# Side-chain changes at an antibody interface with a VOC family protein

A loop glutamate, approached by two antibody arginines at once, is the most distinctive residue of this site on the target, a VOC family protein from Alphaproteobacteria. Around it lie strands bearing aromatic side chains, part of a helix and proline-containing loops.

Target sequence: MLGYVTLGTNNIEKARAFYSALLGELGMSELFDNERLYFYGSDPAGPFVVVGGPYDAQAASVGNGVMVALKCEDDAKINAMHAKALELGAADEGAPGERVPGVFYGAYARDPDGNKLCFYKMGG

The binder is an antibody Fv made of a heavy (VH) and a light (VL) variable domain.

Starting sequences: VH: QVQLVQSGAEVKKPGSSVKVSCKASGYNFSYVRINWVRQAPGQGLEWMGWISLFLDRIYYNPKFKGRVTITADKSTSTAYMELSSLRSEDTAVYYCARLTGGTEETYWGQGTTVTVSS VL: DIVMTQSPDSLAVSLGERATINCRSSQSLLFFFGANDLEWYQQKPGQPPKLLIYKASTRASGVPDRFSGSGSGTDFTLTISSLQAEDVAVYYCFHNLKEPLTFGGGTKVEIK

Predicted complex (target, then binder):
């Protein structure tokens, strides 16, 4: 079972504002921090989306090929999440649409630090 | 080895200001919150506020807002607390501390005695 | 603000006997992973506070086994199972859940 994923940032207050607003639309909130890492979830037992600075205190960078996918209940929610992400300063990385007809509906954005996000639903 | 080392004791007159320093060593100053806590003679511990260079933010206990200024200098790994318009009831030991809610990585400075007398 | 209320204000216990200190918070201190954001500190005269217990029940490194913490939510207890002379101190509960951070009023433990 996935416990959490960590997304690096070079501007922690901007990242916290972005994820608080965005993940709030999925019923998640900032539950905990250890000064460096800020944990977002809906259940104290997890799972979490985490934002923070790198352990070595050097600049955060994006891993090529890394993406965090957030499950949504329907196409309308996916559209709303994508629009919300762009409103909050994300870059558009793929407008909402069927990526695999009848199987996968998704939208893509990059947060202000360049981390790739997917909002998706599988099946009909 | 993690240490928080504070400036020496001070004797001040009412109405003046005091600035206490707290130099951190042995850990990454970039992420930590440095808290200030005071303790009047024979009394309990009272949180005054914290500063985080990572968050670029200062949080003051409303009880002290308006008289307390917390700053930090990243290049020297030093935090400062300045208390203005001193009164006799500000006589206390002032501590800097790293306070965590979920780990044992808590560290306290040795304390700085500030005496306010006329 | 979360108010931390300790009882008793002072406690006299014979050497080798059990000392029990209570702390009540005005709001739940439960946070993620089922942990409680509650710490216990020991303070001796002229010294800064020393962490004894974190997450309500986890002993810090180097703290003797006679110290234990229990409780959850709003009600917490520090127990010294067999009081030693070096345990004479003031004990504080503390939370770091949200600002302002607050300490309990303290409990002075003395030898009877």
């Amino acid at each position: 079972m996935l416990g959490y994923v960590t997304l690096g940032t070079n501007n922690i207050e901007k990242a916290r504002a972005f994820y608080s607003a965005l993940l709030g639309e999925l019923g998640m909130s900032e539950l905990f921090d250890n000064e460096r890492l800020y944990f977002y979830g809906s259940d104290p037992a997890g799972p979490f989306v985490v934002v923070g600075g790198p352990y070595d205190a050097q600049a955060a960078s994006v891993g090529n090929g890394v993406m965090v996918a957030l499950k949504c209940e329907d196409d309308a929610k996916i559209n709303a999440m994508h629009a919300k992400a762009l409103e909050l300063g994300a870059a558009d990385e793929g407008a909402p649409g069927e990526r695999v007809p009848g199987v996968f509906y998704g939208a893509y954005a990059r947060d202000p630090d360049g981390n790739k996000l997917c909002f998706y639903k599988m099946g009909g | 080895q993690v240490q928080l080392v504070q400036s020496g004791a001070e004797v001040k007159k009412p109405g003046s200001s005091v600035k206490v320093s707290c130099k951190a060593s042995g850990y990454n100053f970039s992420y930590v919150r440095i808290n200030w806590v005071r303790q009047a003679p024979g009394q309990g511990l009272e949180w005054m506020g914290w500063i985080s260079l990572f968050l670029d933010r200062i949080y003051y206990n409303p009880k002290f807002k308006g008289r307390v200024t917390i700053t930090a200098d990243k290049s020297t790994s030093t935090a400062y607390m300045e208390l203005s318009s001193l009164r006799s009831e500000d006589t206390a030991v002032y501590y800097c501390a790293r306070l965590t809610g979920g780990t044992e990585e808590t560290y306290w400075g040795q304390g700085t005695t500030v005496t306010v007398s006329s | 603000d979360i108010v931390m209320t300790q009882s008793p204000d002072s406690l006299a216990v014979s050497l080798g006997e059990r000392a029990t200190i209570n702390c009540r918070s005005s709001q739940s201190l439960l946070f993620f992973f089922g942990a409680n954001d509650l710490e216990w500190y020991q303070q001796k005269p002229g010294q800064p506070p020393k962490l004894l217990i974190y997450k309500a029940s986890t002993r810090a490194s180097g703290v003797p086994d006679r110290f234990s913490g229990s409780g959850s939510g709003t009600d917490f207890t520090l127990t010294i199972s067999s009081l030693q002379a070096e345990d004479v101190a003031v004990y504080y509960c503390f939370h770091n859940l949200k600002e302002p951070l607050t300490f309990g009023g303290g409990t002075k433990v003395e030898i009877k």

Numbering is sequential along each chain, and binder residues are labelled VH or VL. All structures and binding effects here are computed estimates that await experimental confirmation. Each step is compared with the working design, the best so far, which begins as the starting Fv.

## 1. VL F33N

VL Phe33, in CDR-L1, rests against target Ala45 and Phe48 and shares a backbone hydrogen bond with Pro44. The F33N variant is predicted to bind less strongly. It cannot be placed reliably on the target, but a small polar amide is presumably a poor substitute for a ring on this nonpolar patch. Phenylalanine stays.

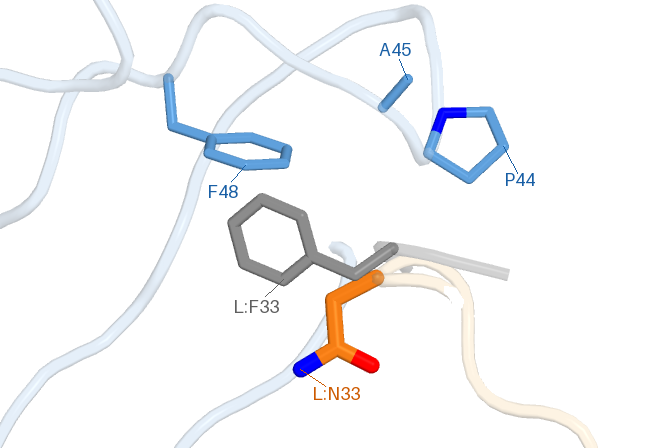
VL F33N, with the old side chain in gray, the new one in orange and target Pro44, Ala45 and Phe48 in blue. The close-ups each come from a single predicted structure, whose polar contacts are dashed; the text counts only contacts that most of the models share.

## 2. VH R33E

VH Arg33, in CDR-H1, forms a salt bridge with target Asp33 and a hydrogen bond with Tyr38. It also lies against target Glu35, to which its backbone hydrogen-bonds. Set against the working design, R33E shows inferior computed binding and is dropped. Its contacts are uncertain, though reversing the charge likely replaces attraction with repulsion from two carboxylates.

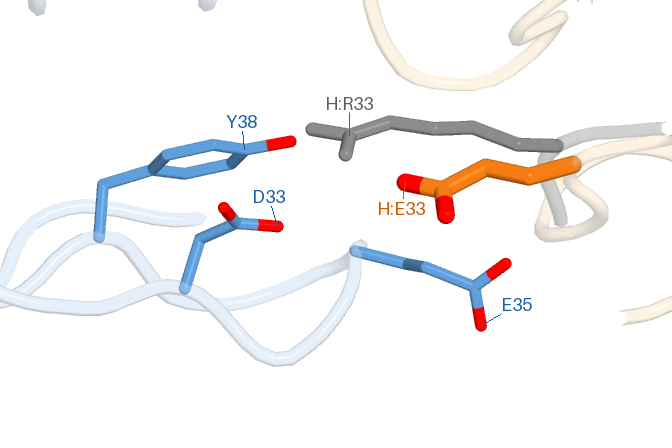
VH R33E, overlaid on the earlier pose beside target Asp33, Glu35 and Tyr38.

## 3. VH R33F/VL F33L

This step replaces both VH Arg33, the partner of target Asp33, and VL Phe33, which touches target Ala45 and Phe48. The variant is expected to bind less tightly than the working design, and neither change is kept. No dependable arrangement emerges. Lost charge pairing or reduced aromatic packing could be responsible, and the two cannot be separated here.

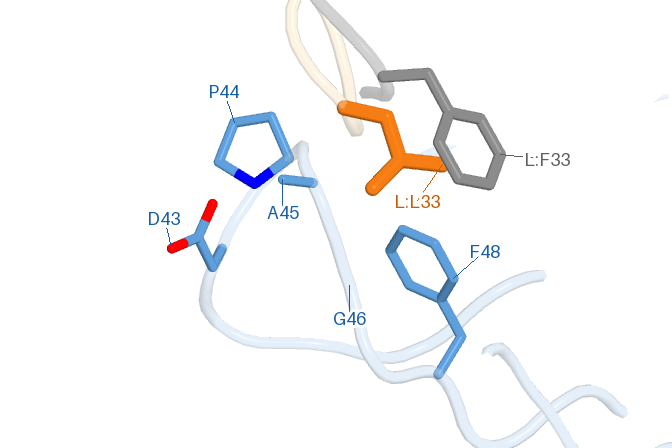
VL F33L, overlaid on the earlier pose near target Pro44, Ala45 and Phe48.

## 4. VH R98A

VH Arg98, at the base of CDR-H3, makes a salt bridge with target Glu35. In predicted binding, R98A underperforms the working design, so arginine remains. The variant's geometry is unresolved, but a methyl group offers neither charge nor reach, which suggests that the loop glutamate benefits from this positive partner.

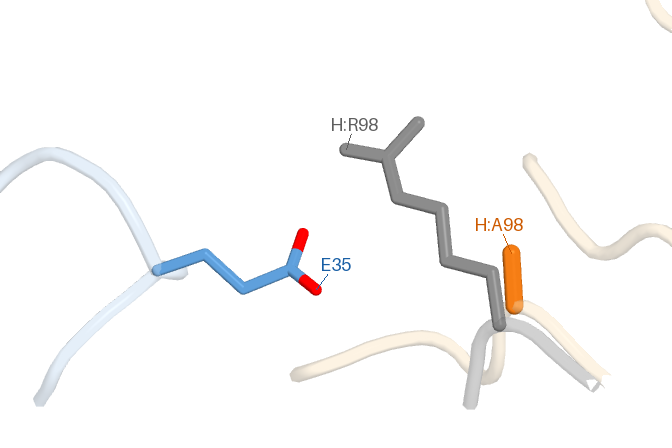
VH R98A, overlaid on the earlier pose next to target Glu35.

## 5. VH F54M

VH Phe54, in CDR-H2, sits against target Ile12, Arg36 and Tyr38, where helix, loop and strand meet. In silico, F54M should lower affinity, and it is set aside. The methionine's contacts cannot be assigned. Although hydrophobic, its flexible chain may cover these side chains less well than a flat ring.

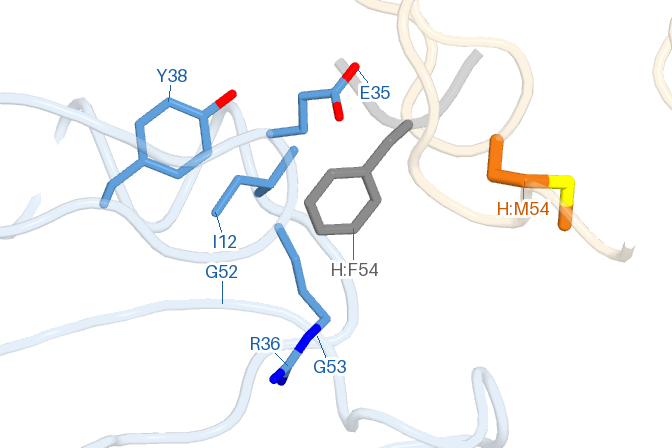
VH F54M among target residues including Ile12, Arg36 and Tyr38.

## 6. VH R33H

Histidine now replaces the VH arginine that engages target Asp33, Glu35 and Tyr38. Between R33H and the working design, the predicted binding advantage goes to the working design, which stands. The modelled complex is too uncertain to interpret. Histidine is shorter and mostly neutral, so the result fits a preference for a long, positive side chain, as do the other replacements here.

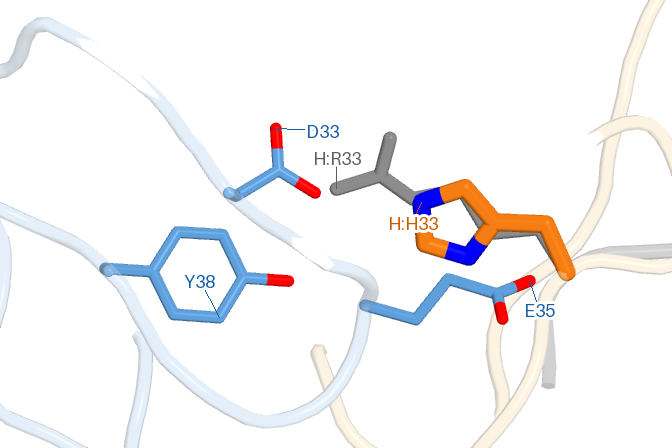
VH R33H, overlaid on the earlier pose with target Asp33, Glu35 and Tyr38.

## 7. VH F54I

Isoleucine replaces the VH Phe54 ring that meets target Ile12, Arg36 and Tyr38. By the prediction, F54I binds less strongly, and it is discarded. No clear binding mode results. Together with methionine, this suggests that hydrophobicity alone is insufficient and that the ring's size or shape matters.

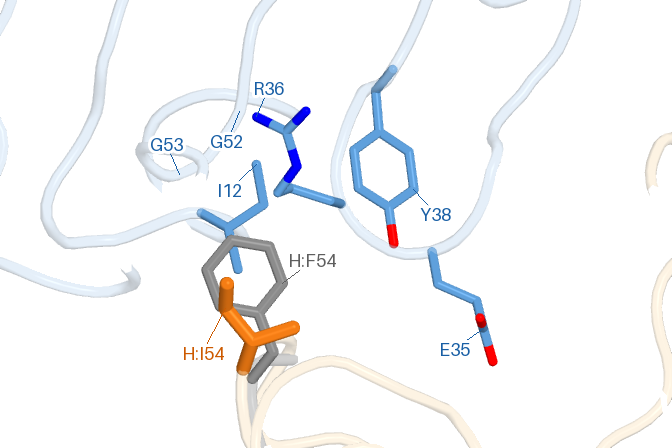
VH F54I, overlaid on the earlier pose near target Ile12, Arg36 and Tyr38.

## 8. VH F54S/L55R

VH Phe54 changes together with its neighbour VH Leu55, which touches target Ile12, Glu13 and Tyr38. Compared with the working design, F54S/L55R has inferior modelled binding and is not adopted. Neither new side chain can be located with confidence. The pair plausibly strips nonpolar cover from target Ile12 and Tyr38, though each change's share is unknown.

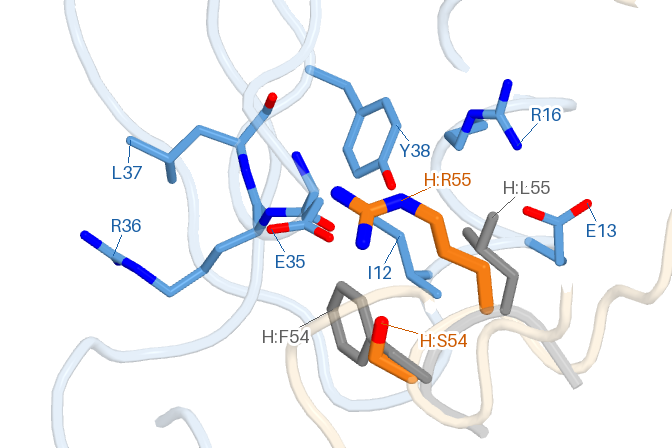
VH F54S/L55R, overlaid on the earlier pose near target Ile12, Glu13, Arg16, Arg36 and Tyr38.

## 9. VL D37Y

VL Asp37, in CDR-L1, makes no persistent contact with the target. The D37Y variant is expected to bind more tightly and becomes the working design. The tyrosine has no steady target partner either, but VL Phe31 gains contact with target Leu31. Direct contacts do not explain the improvement. Tyrosine may support the loop, or removing a negative charge may help near an acidic site.

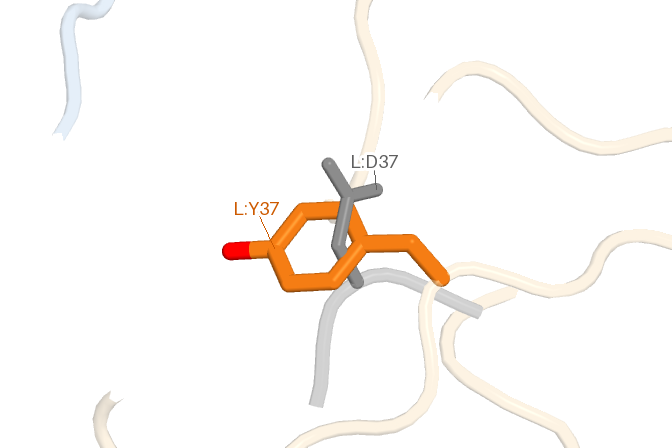
VL D37Y, with no target residue close enough to be drawn.

## 10. VH L55N/R57S

In the working design, VH Leu55 touches target Ile12, Glu13, Arg16 and Tyr38. VH Arg57, also in CDR-H2, pairs with target Glu13 while lying near the like-charged Arg16. In predicted binding, L55N/R57S underperforms the working design by a wide margin and is rejected. Its placement is uncertain. Losing both nonpolar packing and a salt bridge probably outweighs any relief of repulsion.

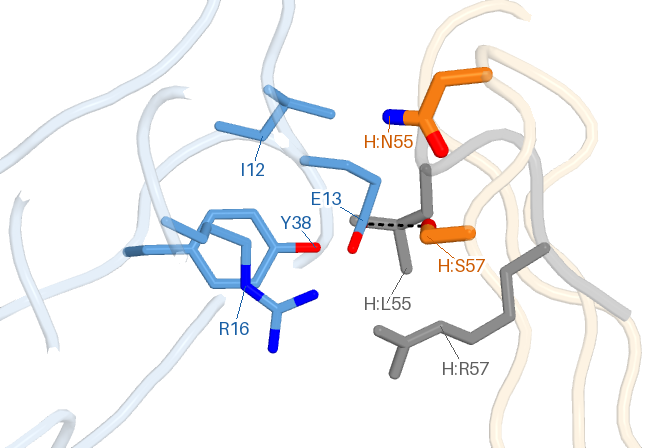
VH L55N/R57S beside target Ile12, Glu13, Arg16 and Tyr38.

## 11. VH L55T

VH Leu55, lying against the target helix and Tyr38, now changes alone. In silico, L55T should raise affinity substantially, and it is carried forward.

Threonine keeps contact with target Ile12, Glu13 and Tyr38 but not Arg16. New packing joins VH Arg57 to target Glu13, VL Phe31 to target Pro44 and VL Phe33 to target Tyr4. Meanwhile, VH Arg33 loses its hydrogen bond to target Tyr38, and VH Phe54 its contact with target Gly53. A compact, branched residue may preserve local packing while letting the whole Fv settle more favorably.

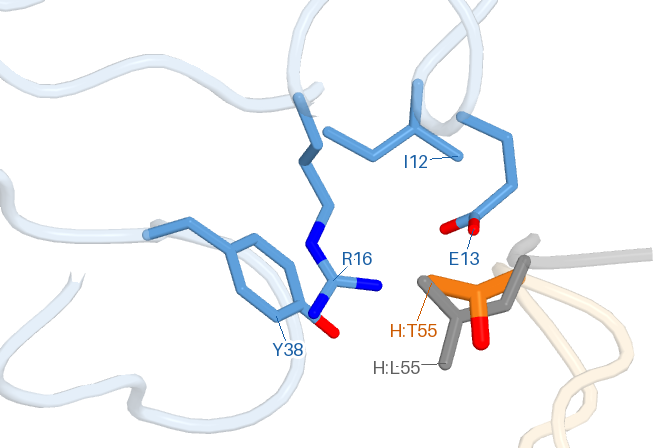
VH L55T with target Ile12, Glu13, Arg16 and Tyr38.

## 12. VL F32W

VL Phe32, in CDR-L1, currently meets an aromatic cluster of target Phe32, Phe39 and Phe48. F32W versus the working design is roughly a tie in computed binding, and phenylalanine is retained. Tryptophan touches target Leu31, Phe32 and Pro44, while that proline loses its contact with VL Phe31 and its backbone hydrogen bond with VL Phe33. The larger ring seems to trade contacts without net benefit.

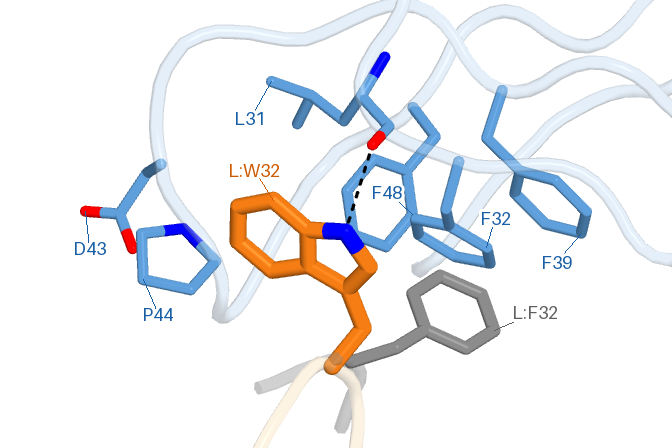
VL F32W near target Leu31, Phe32, Phe39, Pro44 and Phe48.

## 13. VH Y31F

VH Tyr31, in CDR-H1, nestles against target Arg36, Gly53, Pro54 and Ala57 and hydrogen-bonds to the Pro54 backbone. The Y31F variant is predicted to bind far less strongly, so tyrosine stays. No trustworthy complex is obtained. Because only the hydroxyl is removed, its hydrogen bond is likely an important anchor on this target loop.

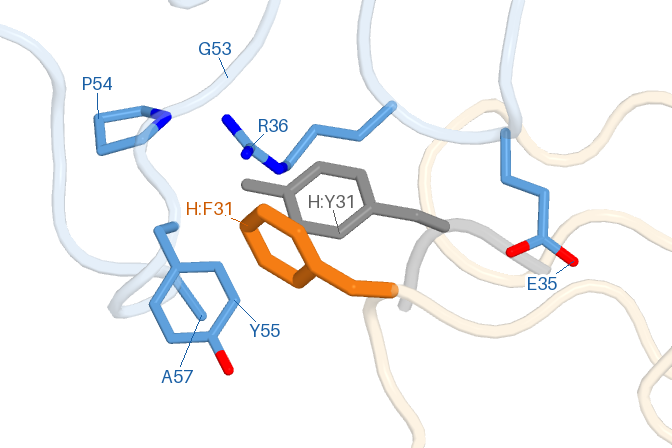
VH Y31F beside target Arg36, Gly53, Pro54 and Ala57.

## 14. VH G101A/VL F31L

VH Gly101, in CDR-H3, has no stable target contact, whereas VL Phe31, in CDR-L1, touches target Leu31 and Pro44. Set against the working design, the double variant shows superior computed binding, and both changes are kept.

The alanine also lacks a steady contact, and the leucine retains only target Pro44. VL Phe32 exchanges target Phe39 and Phe48 for Pro44, while VL Phe33 gains target Phe32 and loses its backbone hydrogen bond to Pro44. Leucine may give the neighbouring rings room to repack, or alanine may stiffen CDR-H3, but neither can be credited alone.

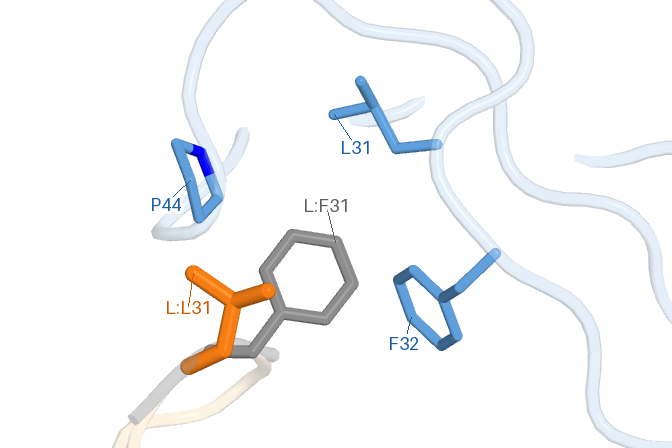
VL F31L with target Leu31, Phe32 and Pro44.

## 15. VH T55S

VH Thr55 contacts target Ile12, Glu13 and Tyr38, and serine keeps its hydroxyl without the methyl group. The T55S variant is expected to bind much less tightly than the working design and is not taken up.

Serine touches only target Glu13. VH Phe54 leaves target Tyr38, VL Phe33 leaves target Phe32, and VH Arg57 loses its salt bridge and lies against target Arg16. A restored hydrogen bond from VH Arg33 to target Tyr38 and renewed contact between VL Phe32 and target Phe48 apparently do not compensate. The methyl likely supplies nonpolar packing that holds CDR-H2 in place.

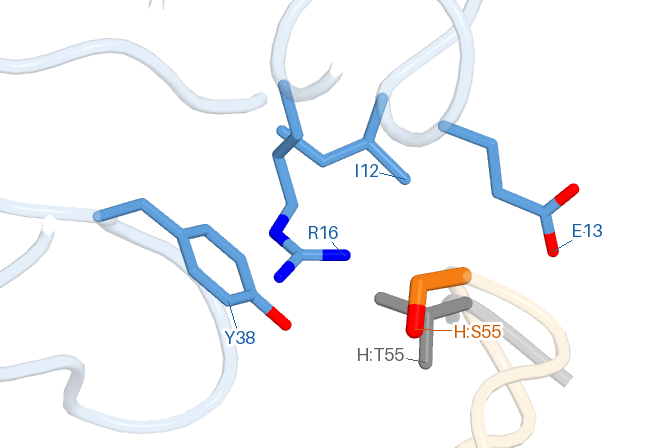
VH T55S next to target Ile12, Glu13, Arg16 and Tyr38.

## The final design and what the target favors

The best design overall comes from step 14 and carries VH L55T/G101A and VL F31L/D37Y. Its predicted binding is far better than that of the start, and its interface is modelled with confidence.

Final sequences: VH: QVQLVQSGAEVKKPGSSVKVSCKASGYNFSYVRINWVRQAPGQGLEWMGWISLFTDRIYYNPKFKGRVTITADKSTSTAYMELSSLRSEDTAVYYCARLTAGTEETYWGQGTTVTVSS VL: DIVMTQSPDSLAVSLGERATINCRSSQSLLLFFGANYLEWYQQKPGQPPKLLIYKASTRASGVPDRFSGSGSGTDFTLTISSLQAEDVAVYYCFHNLKEPLTFGGGTKVEIK

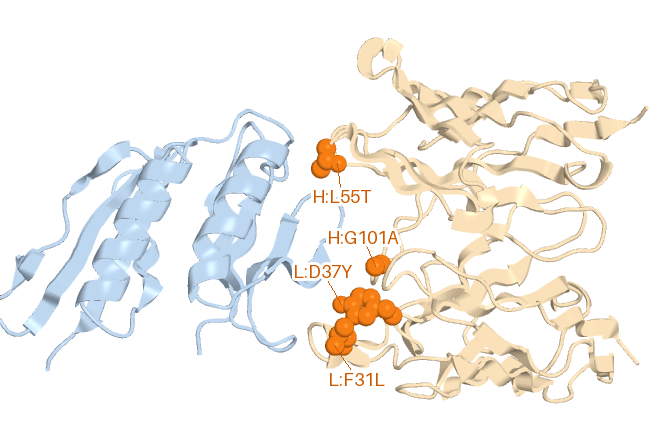
The whole final complex, with the target in pale blue, the binder in pale orange and side chains that differ from the start as orange spheres.

The predictions favor arginines at VH 33 and 98, facing target Asp33 and Glu35, and a tyrosine at VH 31 whose hydroxyl can reach the target Pro54 backbone. Over target Ile12 and Tyr38, they favor phenylalanine at VH 54 and threonine at VH 55, which is compact yet retains nonpolar surface. VH Arg57 pairs with target Glu13, although its contribution is never tested alone.

On the target's aromatic patch, the favored CDR-L1 presents rings at VL 32 and 33, with tryptophan offering no advantage at 32. Tyrosine at VL 37 appears to help indirectly, and VL Leu31 and VH Ala101 are supported only as a pair.

The predictions argue against removing or reversing the positive charges facing the acidic residues, replacing the VH 54 ring with a nonaromatic chain, or putting a small polar residue at VL 33. They also strongly disfavor two seemingly conservative trims: removing the hydroxyl of VH Tyr31 or the methyl of VH Thr55.